Interviewer: What surface does the binder cover on this target, a putative nucleotidyltransferase substrate binding domain-containing protein from Actinomycetes?

Designer: A mostly helical face, with hydrophobic side chains and exposed backbone along its middle, tryptophans toward one end, and a loop and a cluster of arginines toward the other. All the structures and outcomes we discuss are computed predictions, not laboratory measurements.

Interviewer: The target sequence is: MEHSGEHRGRLDLKAGGLVPIASLGRWIAVVSGDDRGSTVTRLRRGEQAGLLTVDETETLVRAFEYVYGLVLGREIEAIRAGDTAATTWIAPNQLDTLTRRYLREAFRAVAEVQNRLDGEWVARLS

The starting minibinder, 69 residues long, is: QNFSESFKDASKDFLASAADLFKAKADYLKAIDNDDDDVDEKLDEARRRIEETSEAFNKAMEVWEEDNS

The predicted pose of the binder on its target:
């Protein structure tokens, strides 16, 4: 629909960040047979079920919580400014260098986990 | 647990497109100082793909839940 065209040059941290990680948590919950709980709980149960390593779980949880904090901070600022048109789309130039670097590494790490799950687990679902 | 071919296909499409999305976002953050327009187009394409695969994935999840409730 209008997800990318209106926000050229920006990153959507909610629909394009948090939601895909939450959907991964939902997939893990279904595959492991226990679909209860929050995103973080589902990811940790994925570790307990052997779908995720300890390091992969910490990668996903830390990325989710970090991005969640950025989204929450922007929502709070929008409320304080009375900005009803505010969005969770972020221009990268509004982020300091350390934040951009951390996000880059977190996103690459999330992608690597998702690729491993695709390569190792989808074929095993019978 | 047995999963249908439709569920397996939707899962694969979702996982692959989500990985592509996050990689495209990482590449975009790496290239912002270079003003690389190709990175913008790849990010836009990854967003379109994950939207399509997420819809199919959500439907496959609903079917699975119905069959296993």
């Amino acid at each position: 629909m209008e997800h990318s065209g209106e926000h050229r040059g920006r990153l959507d941290l909610k629909a394009g960040g948090l939601v895909p990680i939450a959907s991964l948590g939902r997939w893990i919950a279904v595959v492991s047979g226990d679909d209860r709980g929050s995103t973080v709980t589902r990811l940790r149960r994925g570790e307990q079920a052997g779908l995720l390593t300890v390091d992969e779980t910490e990668t996903l949880v830390r990325a989710f919580e970090y991005v969640y904090g950025l989204v929450l901070g922007r929502e709070i600022e929008a409320i304080r400014a009375g900005d009803t048109a505010a969005t969770t789309w972020i221009a990268p130039n509004q982020l300091d260098t350390l934040t951009r670097r951390y996000l880059r590494e977190a996103f690459r790490a999330v992608a690597e986990v998702q690729n491993r799950l695709d390569g190792e687990w989808v074929a095993r679902l019978s | 647990q047995n999963f249908s071919e439709s569920f397996k296909d939707a899962s694969k499409d979702f996982l692959a497109s989500a990985a592509d999305l996050f990689k495209a976002k990482a590449d975009y953050l790496k290239a912002i100082d270079n003003d690389d327009d190709d990175v913008d187009e790849k990010l836009d394409e990854a967003r379109r793909r994950i939207e399509e695969t997420s819809e199919a994935f959500n439907k496959a999840m609903e079917v699975w839940e119905e069959d296993n409730s």

How does it sit?

Designer: Its first helix lies along that face and makes most of the contacts, while its second helix runs alongside and touches the edge.

Interviewer: The first trial is S11A/L43M. What happens?

Designer: Predicted binding is about unchanged, so the starting design stays. In the first helix, binder S11 hydrogen-bonds to target W27, whereas alanine has no hydroxyl and only grazes the ring. In the second helix, methionine at 43 rests against target L11, which leucine scarcely reaches. The loss and gain may cancel, or both may be minor.

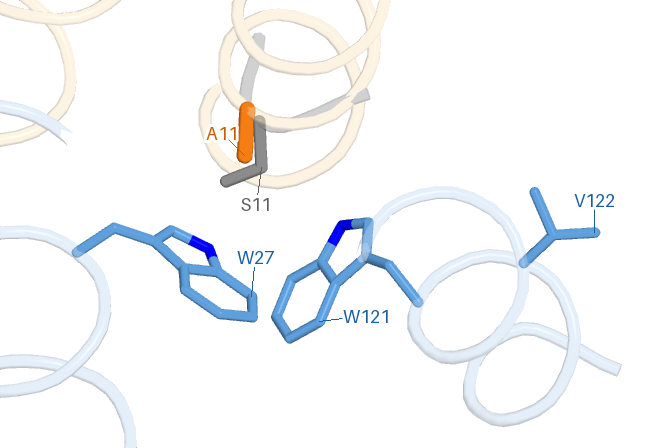
S11A beside target W27, W121 and V122, with the old side chain gray, the new one orange and target residues blue. Each close-up shows one of several predicted models, with close polar atoms joined by dashes; the description keeps to bonds found in a majority of the models.

Interviewer: What about A16S/K30E?

Designer: This pair is predicted to improve binding greatly, and it becomes the best design so far. Binder K30 lies against target R104, positive beside positive. Glutamate keeps that contact and adds a salt bridge to target R108, while binder D33 gains one to R104. Position 16 only brushes target D118 before and after. The charge reversal is the likelier cause, though neither mutation is tried alone.

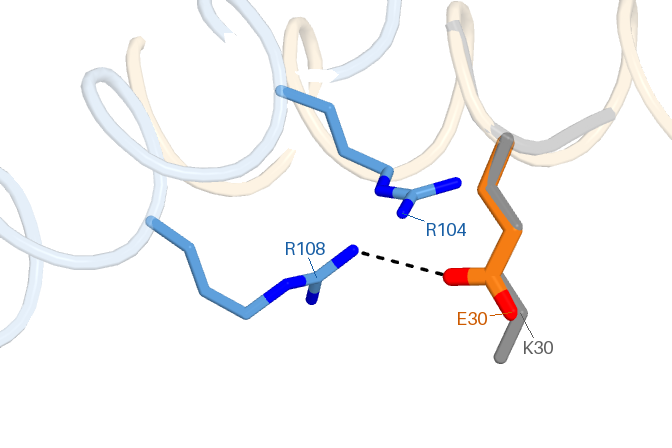
K30E with target R104 and R108.

Interviewer: With those carried forward, how does L15Q fare?

Designer: It is expected to reduce affinity and is dropped. Binder L15, in the first helix, nestles against target W27, L117 and D118. Glutamine loses W27, and binder A19 loses its backbone hydrogen bond to target Q114. Nearby phenylalanines on the binder gain contacts, but apparently too little to offset a polar amide in a largely hydrophobic spot.

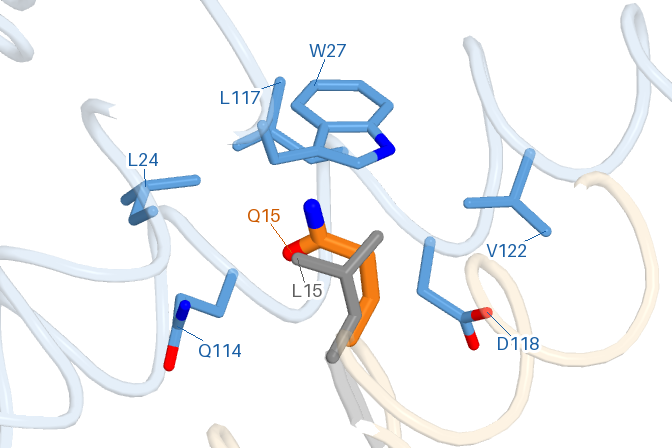
L15Q among target W27, Q114, L117 and D118.

Interviewer: And D33L/F57L?

Designer: Together they are predicted to impair binding, so neither is kept. Binder D33, at the end of the first helix, forms salt bridges with target R100 and R104, while leucine finds no lasting partner. In the second helix, leucine at 57 holds on to target W27 but loses S23. The missing charge is a plausible cause, although the two effects cannot be separated.

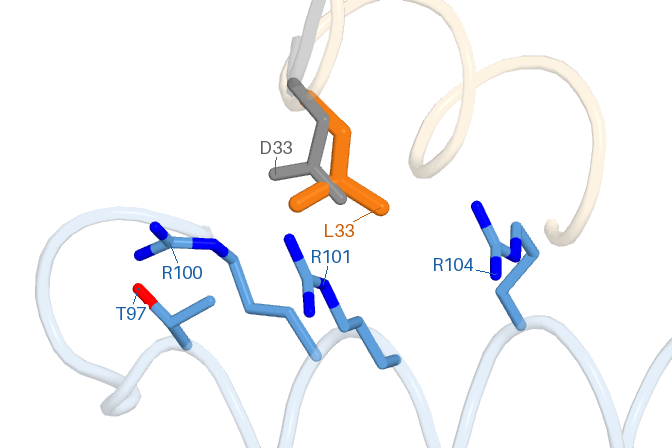
D33L near target T97, R100, R101 and R104.

Interviewer: What does K25Q do?

Designer: It is expected to enhance affinity, giving a new best design so far. Binder K25 lies against target L11 and F107 and hydrogen-bonds to the backbone of D12 and G16. Glutamine gives up the D12 bond, keeps the rest and settles against G16. Perhaps a neutral amide is cheaper to bury here than a charge, while still satisfying the backbone.

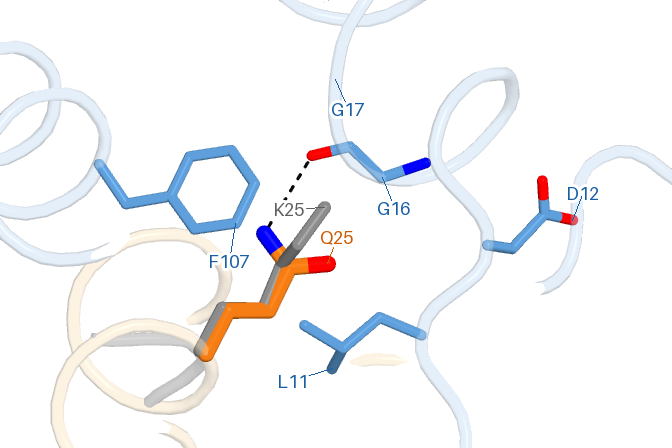
K25Q with target L11, D12, G16 and F107.

Interviewer: How does F22M/D44T compare with that?

Designer: It is predicted to impair binding and is set aside. Binder F22 sits at the center of the interface, touching target G17, P20, I21, F107, V110, A111 and Q114. Methionine loses G17, I21 and Q114, suggesting that a flexible chain fills this site less well than a broad ring. Binder D44 only skims target S4, and threonine loses that touch, so its share is probably smaller.

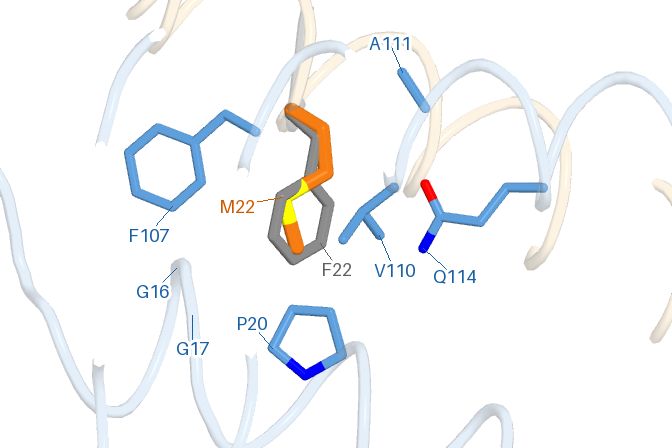
F22M amid target G17, P20, F107, V110, A111 and Q114.

Interviewer: What happens with D33E?

Designer: Affinity is expected to fall, so aspartate stays. Glutamate carries the same charge, but the salt bridges to target R100 and R104 give way to a faint touch on R100. Binder D40 also loses a salt bridge to target R8. An extra methylene seems enough to misplace the carboxylate in this setting.

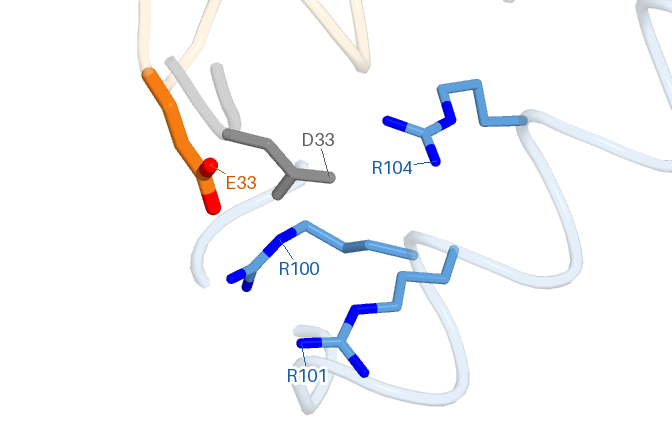
D33E beside target R100, R101 and R104.

Interviewer: And D33E/R47Q?

Designer: This combination is predicted to improve binding, and both mutations join the best design so far. Binder R47, in the second helix, hydrogen-bonds to the backbone of target R10 and leans on W89; glutamine does neither. Binder E33 now keeps the salt bridge to target R100, though not to R104. Binder F14, L21 and Y28 gain contacts with target W27, P20 and L11, respectively, while some other contacts lapse.

Since D33E alone does worse, R47Q makes the difference in this background. Releasing the arginine may let the binder settle differently, but its own lost contacts do not explain the gain.

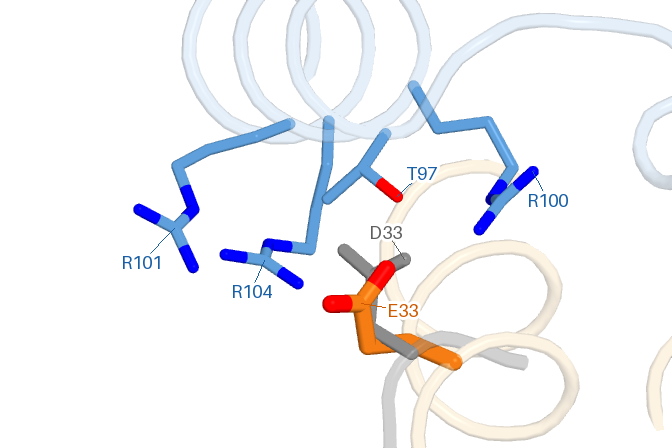
D33E, made together with R47Q, near target T97, R100, R101 and R104.

Interviewer: What comes of Q25M/I32M?

Designer: It is expected to reduce affinity sharply and is discarded. Methionine at 25 still touches target L11, G16 and F107, but cannot donate glutamine's hydrogen bond to the G16 backbone. Position 32 rests on target P92 either way. Both lysine and glutamine at 25 make that bond, so its loss is the leading suspect, though I32M may contribute.

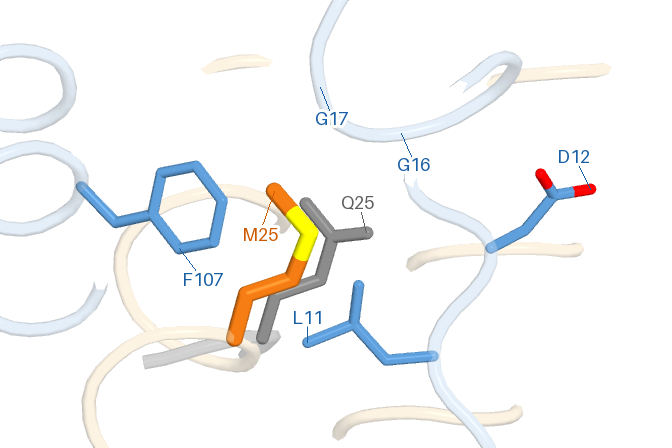
Q25M with target L11, G16 and F107.

Interviewer: How about W64F?

Designer: Predicted binding hardly moves, and tryptophan stays. Near the end of the binder's second helix, either ring covers target V30. The smaller aromatic seems sufficient for this peripheral contact.

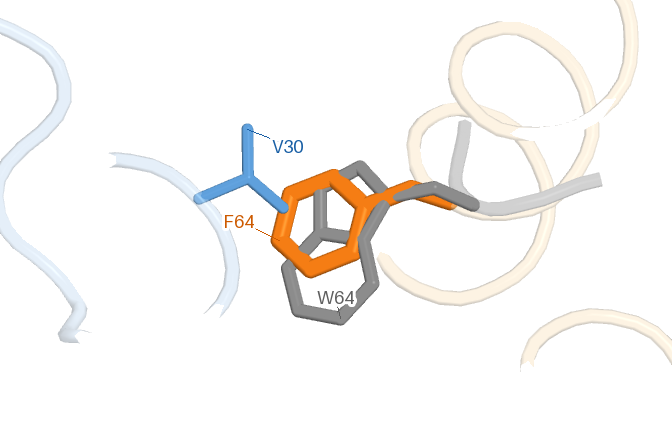
W64F next to target V30.

Interviewer: What is the result of L15Q/A26G?

Designer: The pair is predicted to impair binding severely and is not kept. Glutamine at 15 trades leucine's contacts with target W27, L117 and D118 for a contact with W121 and a hydrogen bond to the Q114 backbone. Binder A26 fits against target R104 and R108, which glycine hardly reaches, and glycine also tends to destabilize helices. L15Q is already unfavorable alone in an earlier design, so both mutations may cost something.

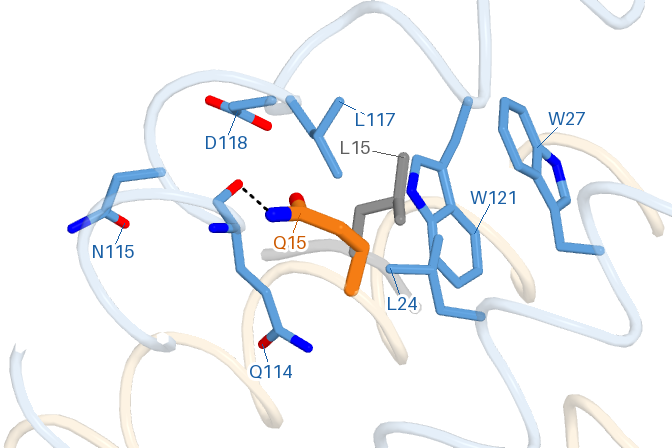
L15Q with target W27, Q114, L117, D118 and W121.

Interviewer: And F22A/I50V?

Designer: A large drop in affinity is expected, so the best design so far stands. Of the pocket surrounding binder F22, alanine reaches only target V110 and A111. In the second helix, valine loses the hold that binder I50 has on target A15 and G16. Both remove hydrophobic bulk from the middle of the interface, and the result agrees with the earlier suggestion that position 22 needs its ring.

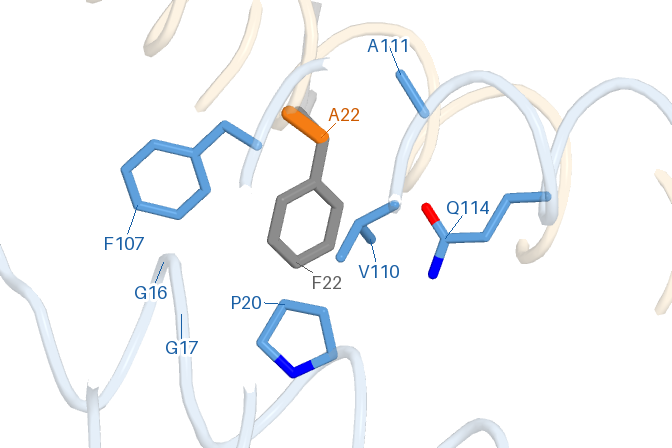
F22A amid target G17, P20, F107, V110, A111 and Q114.

Interviewer: What does F57D change?

Designer: It leaves predicted affinity about level and is not adopted. Binder F57 now lies against target S23 and R26. Aspartate hydrogen-bonds to S23 and forms a salt bridge with R26, while binder Y28 loses its bond to the backbone of target G9. This site appears to accept polar pairing in place of aromatic contact, without net gain.

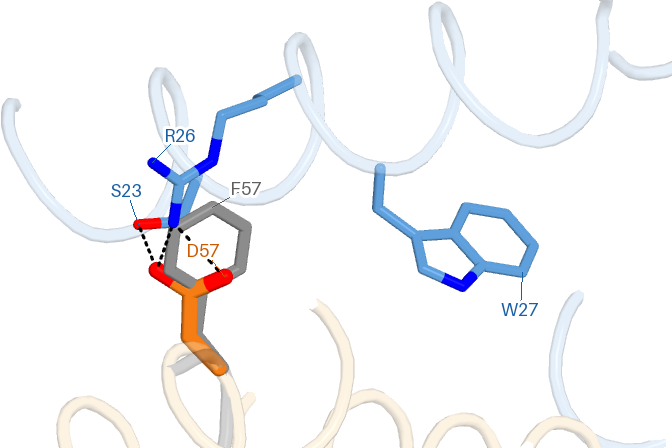
F57D beside target S23, R26 and W27.

Interviewer: How does D40E do?

Designer: No real change in binding is predicted, so aspartate remains. In this design, binder D40 in the second helix has no stable contact with the target, and the longer glutamate only grazes target H7.

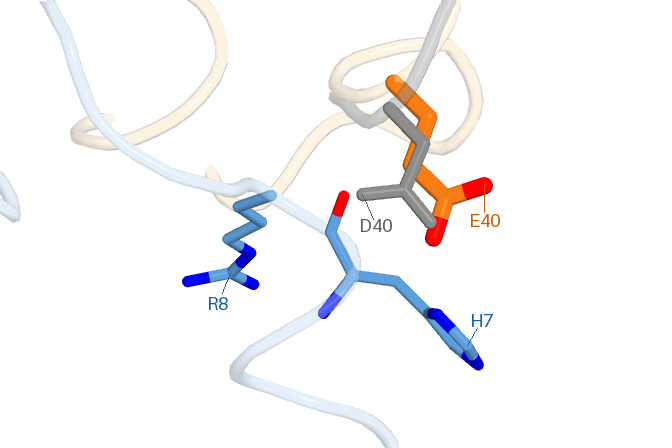
D40E near target H7 and R8.

Interviewer: What about L29V?

Designer: Affinity is expected to stay much the same, and leucine is retained. Binder L29 touches target L11, P92, L103, R104 and F107. Valine keeps P92 and R104, loses the others and picks up R100. Binder L21, E30 and I32 gain contacts, which may compensate for the shorter reach.

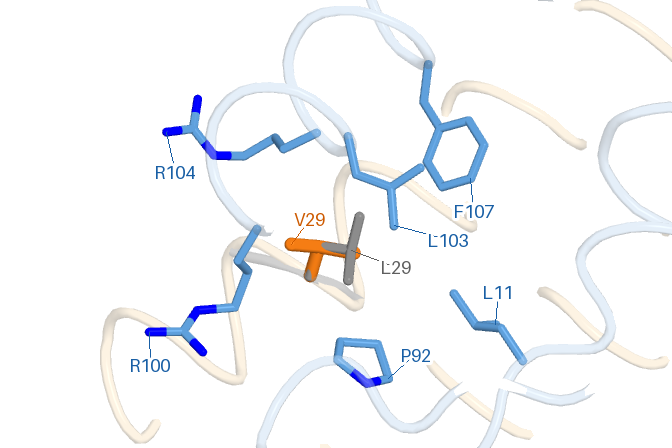
L29V among target L11, P92, R100, L103, R104 and F107.

Interviewer: And L21Q/E33D?

Designer: Predicted binding is about equal, so neither is carried forward. Glutamine at 21 exchanges leucine's contact with target P20 for a hydrogen bond to the G16 backbone. Aspartate at 33 keeps the salt bridge to target R100 and restores the one to R104. However, binder Y28 and L29 both lose target L11, possibly offsetting the new polar contacts.

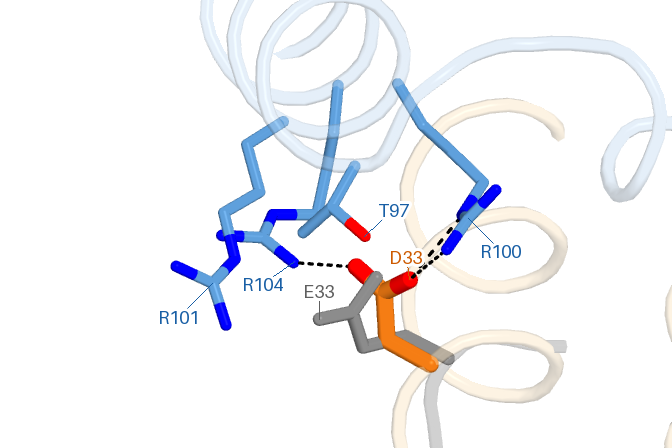
E33D with target T97, R100, R101 and R104.

Interviewer: What happens with K12A/F14L?

Designer: It is predicted to impair binding greatly and is dropped. Alanine removes the salt bridge from binder K12 to target D118. Binder F14 spreads across target S23, L24 and W27, whereas leucine only brushes S23. The first helix thus loses a charge pair and an aromatic contact together, and either could account for much of the decline.

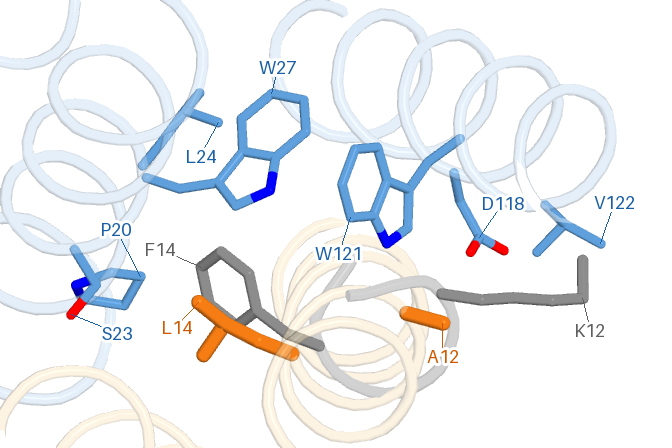
F14L and K12A with target S23, L24, W27, D118 and W121.

Interviewer: Which design is best overall?

Designer: The one carrying A16S/K25Q/K30E/D33E/R47Q. It is predicted to bind far better than the start, and its interface is modelled with confidence. Its sequence is: QNFSESFKDASKDFLSSAADLFKAQADYLEAIENDDDDVDEKLDEAQRRIEETSEAFNKAMEVWEEDNS

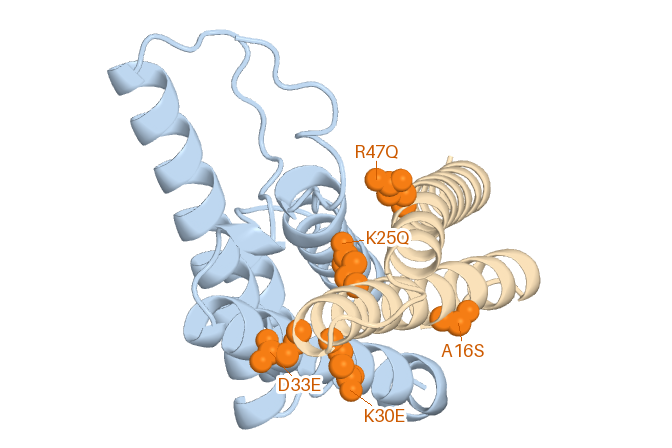
The whole final complex, with the target pale blue, the binder pale orange and side chains that differ from the start as orange spheres.

Interviewer: So what does this target want from a binder?

Designer: The predictions favor a first helix with a hydrophobic core of contacts: phenylalanine at 22 between target P20 and F107, leucine at 15 against target W27 and L117, and probably phenylalanine at 14. Of these, only position 15 is changed alone. At 25 they favor a neutral side chain that can hydrogen-bond to the backbone of target G16.

They also favor acids at binder positions 30 and 33, facing target R108 and R100, with the preferred length at 33 depending on the rest of the design. Alongside E33, glutamine at 47 does better than arginine, and lysine at 12 opposite target D118 may be worth keeping. Binder positions 29, 40, 57 and 64 tolerate the single mutations tried.

The changes to avoid, going by these predictions, are shrinking the central aromatics, making position 15 polar, and removing the hydrogen-bond donor at 25 or the charge at 33. Glycine at 26 and valine at 50 also deserve caution, although each appears only as part of a pair.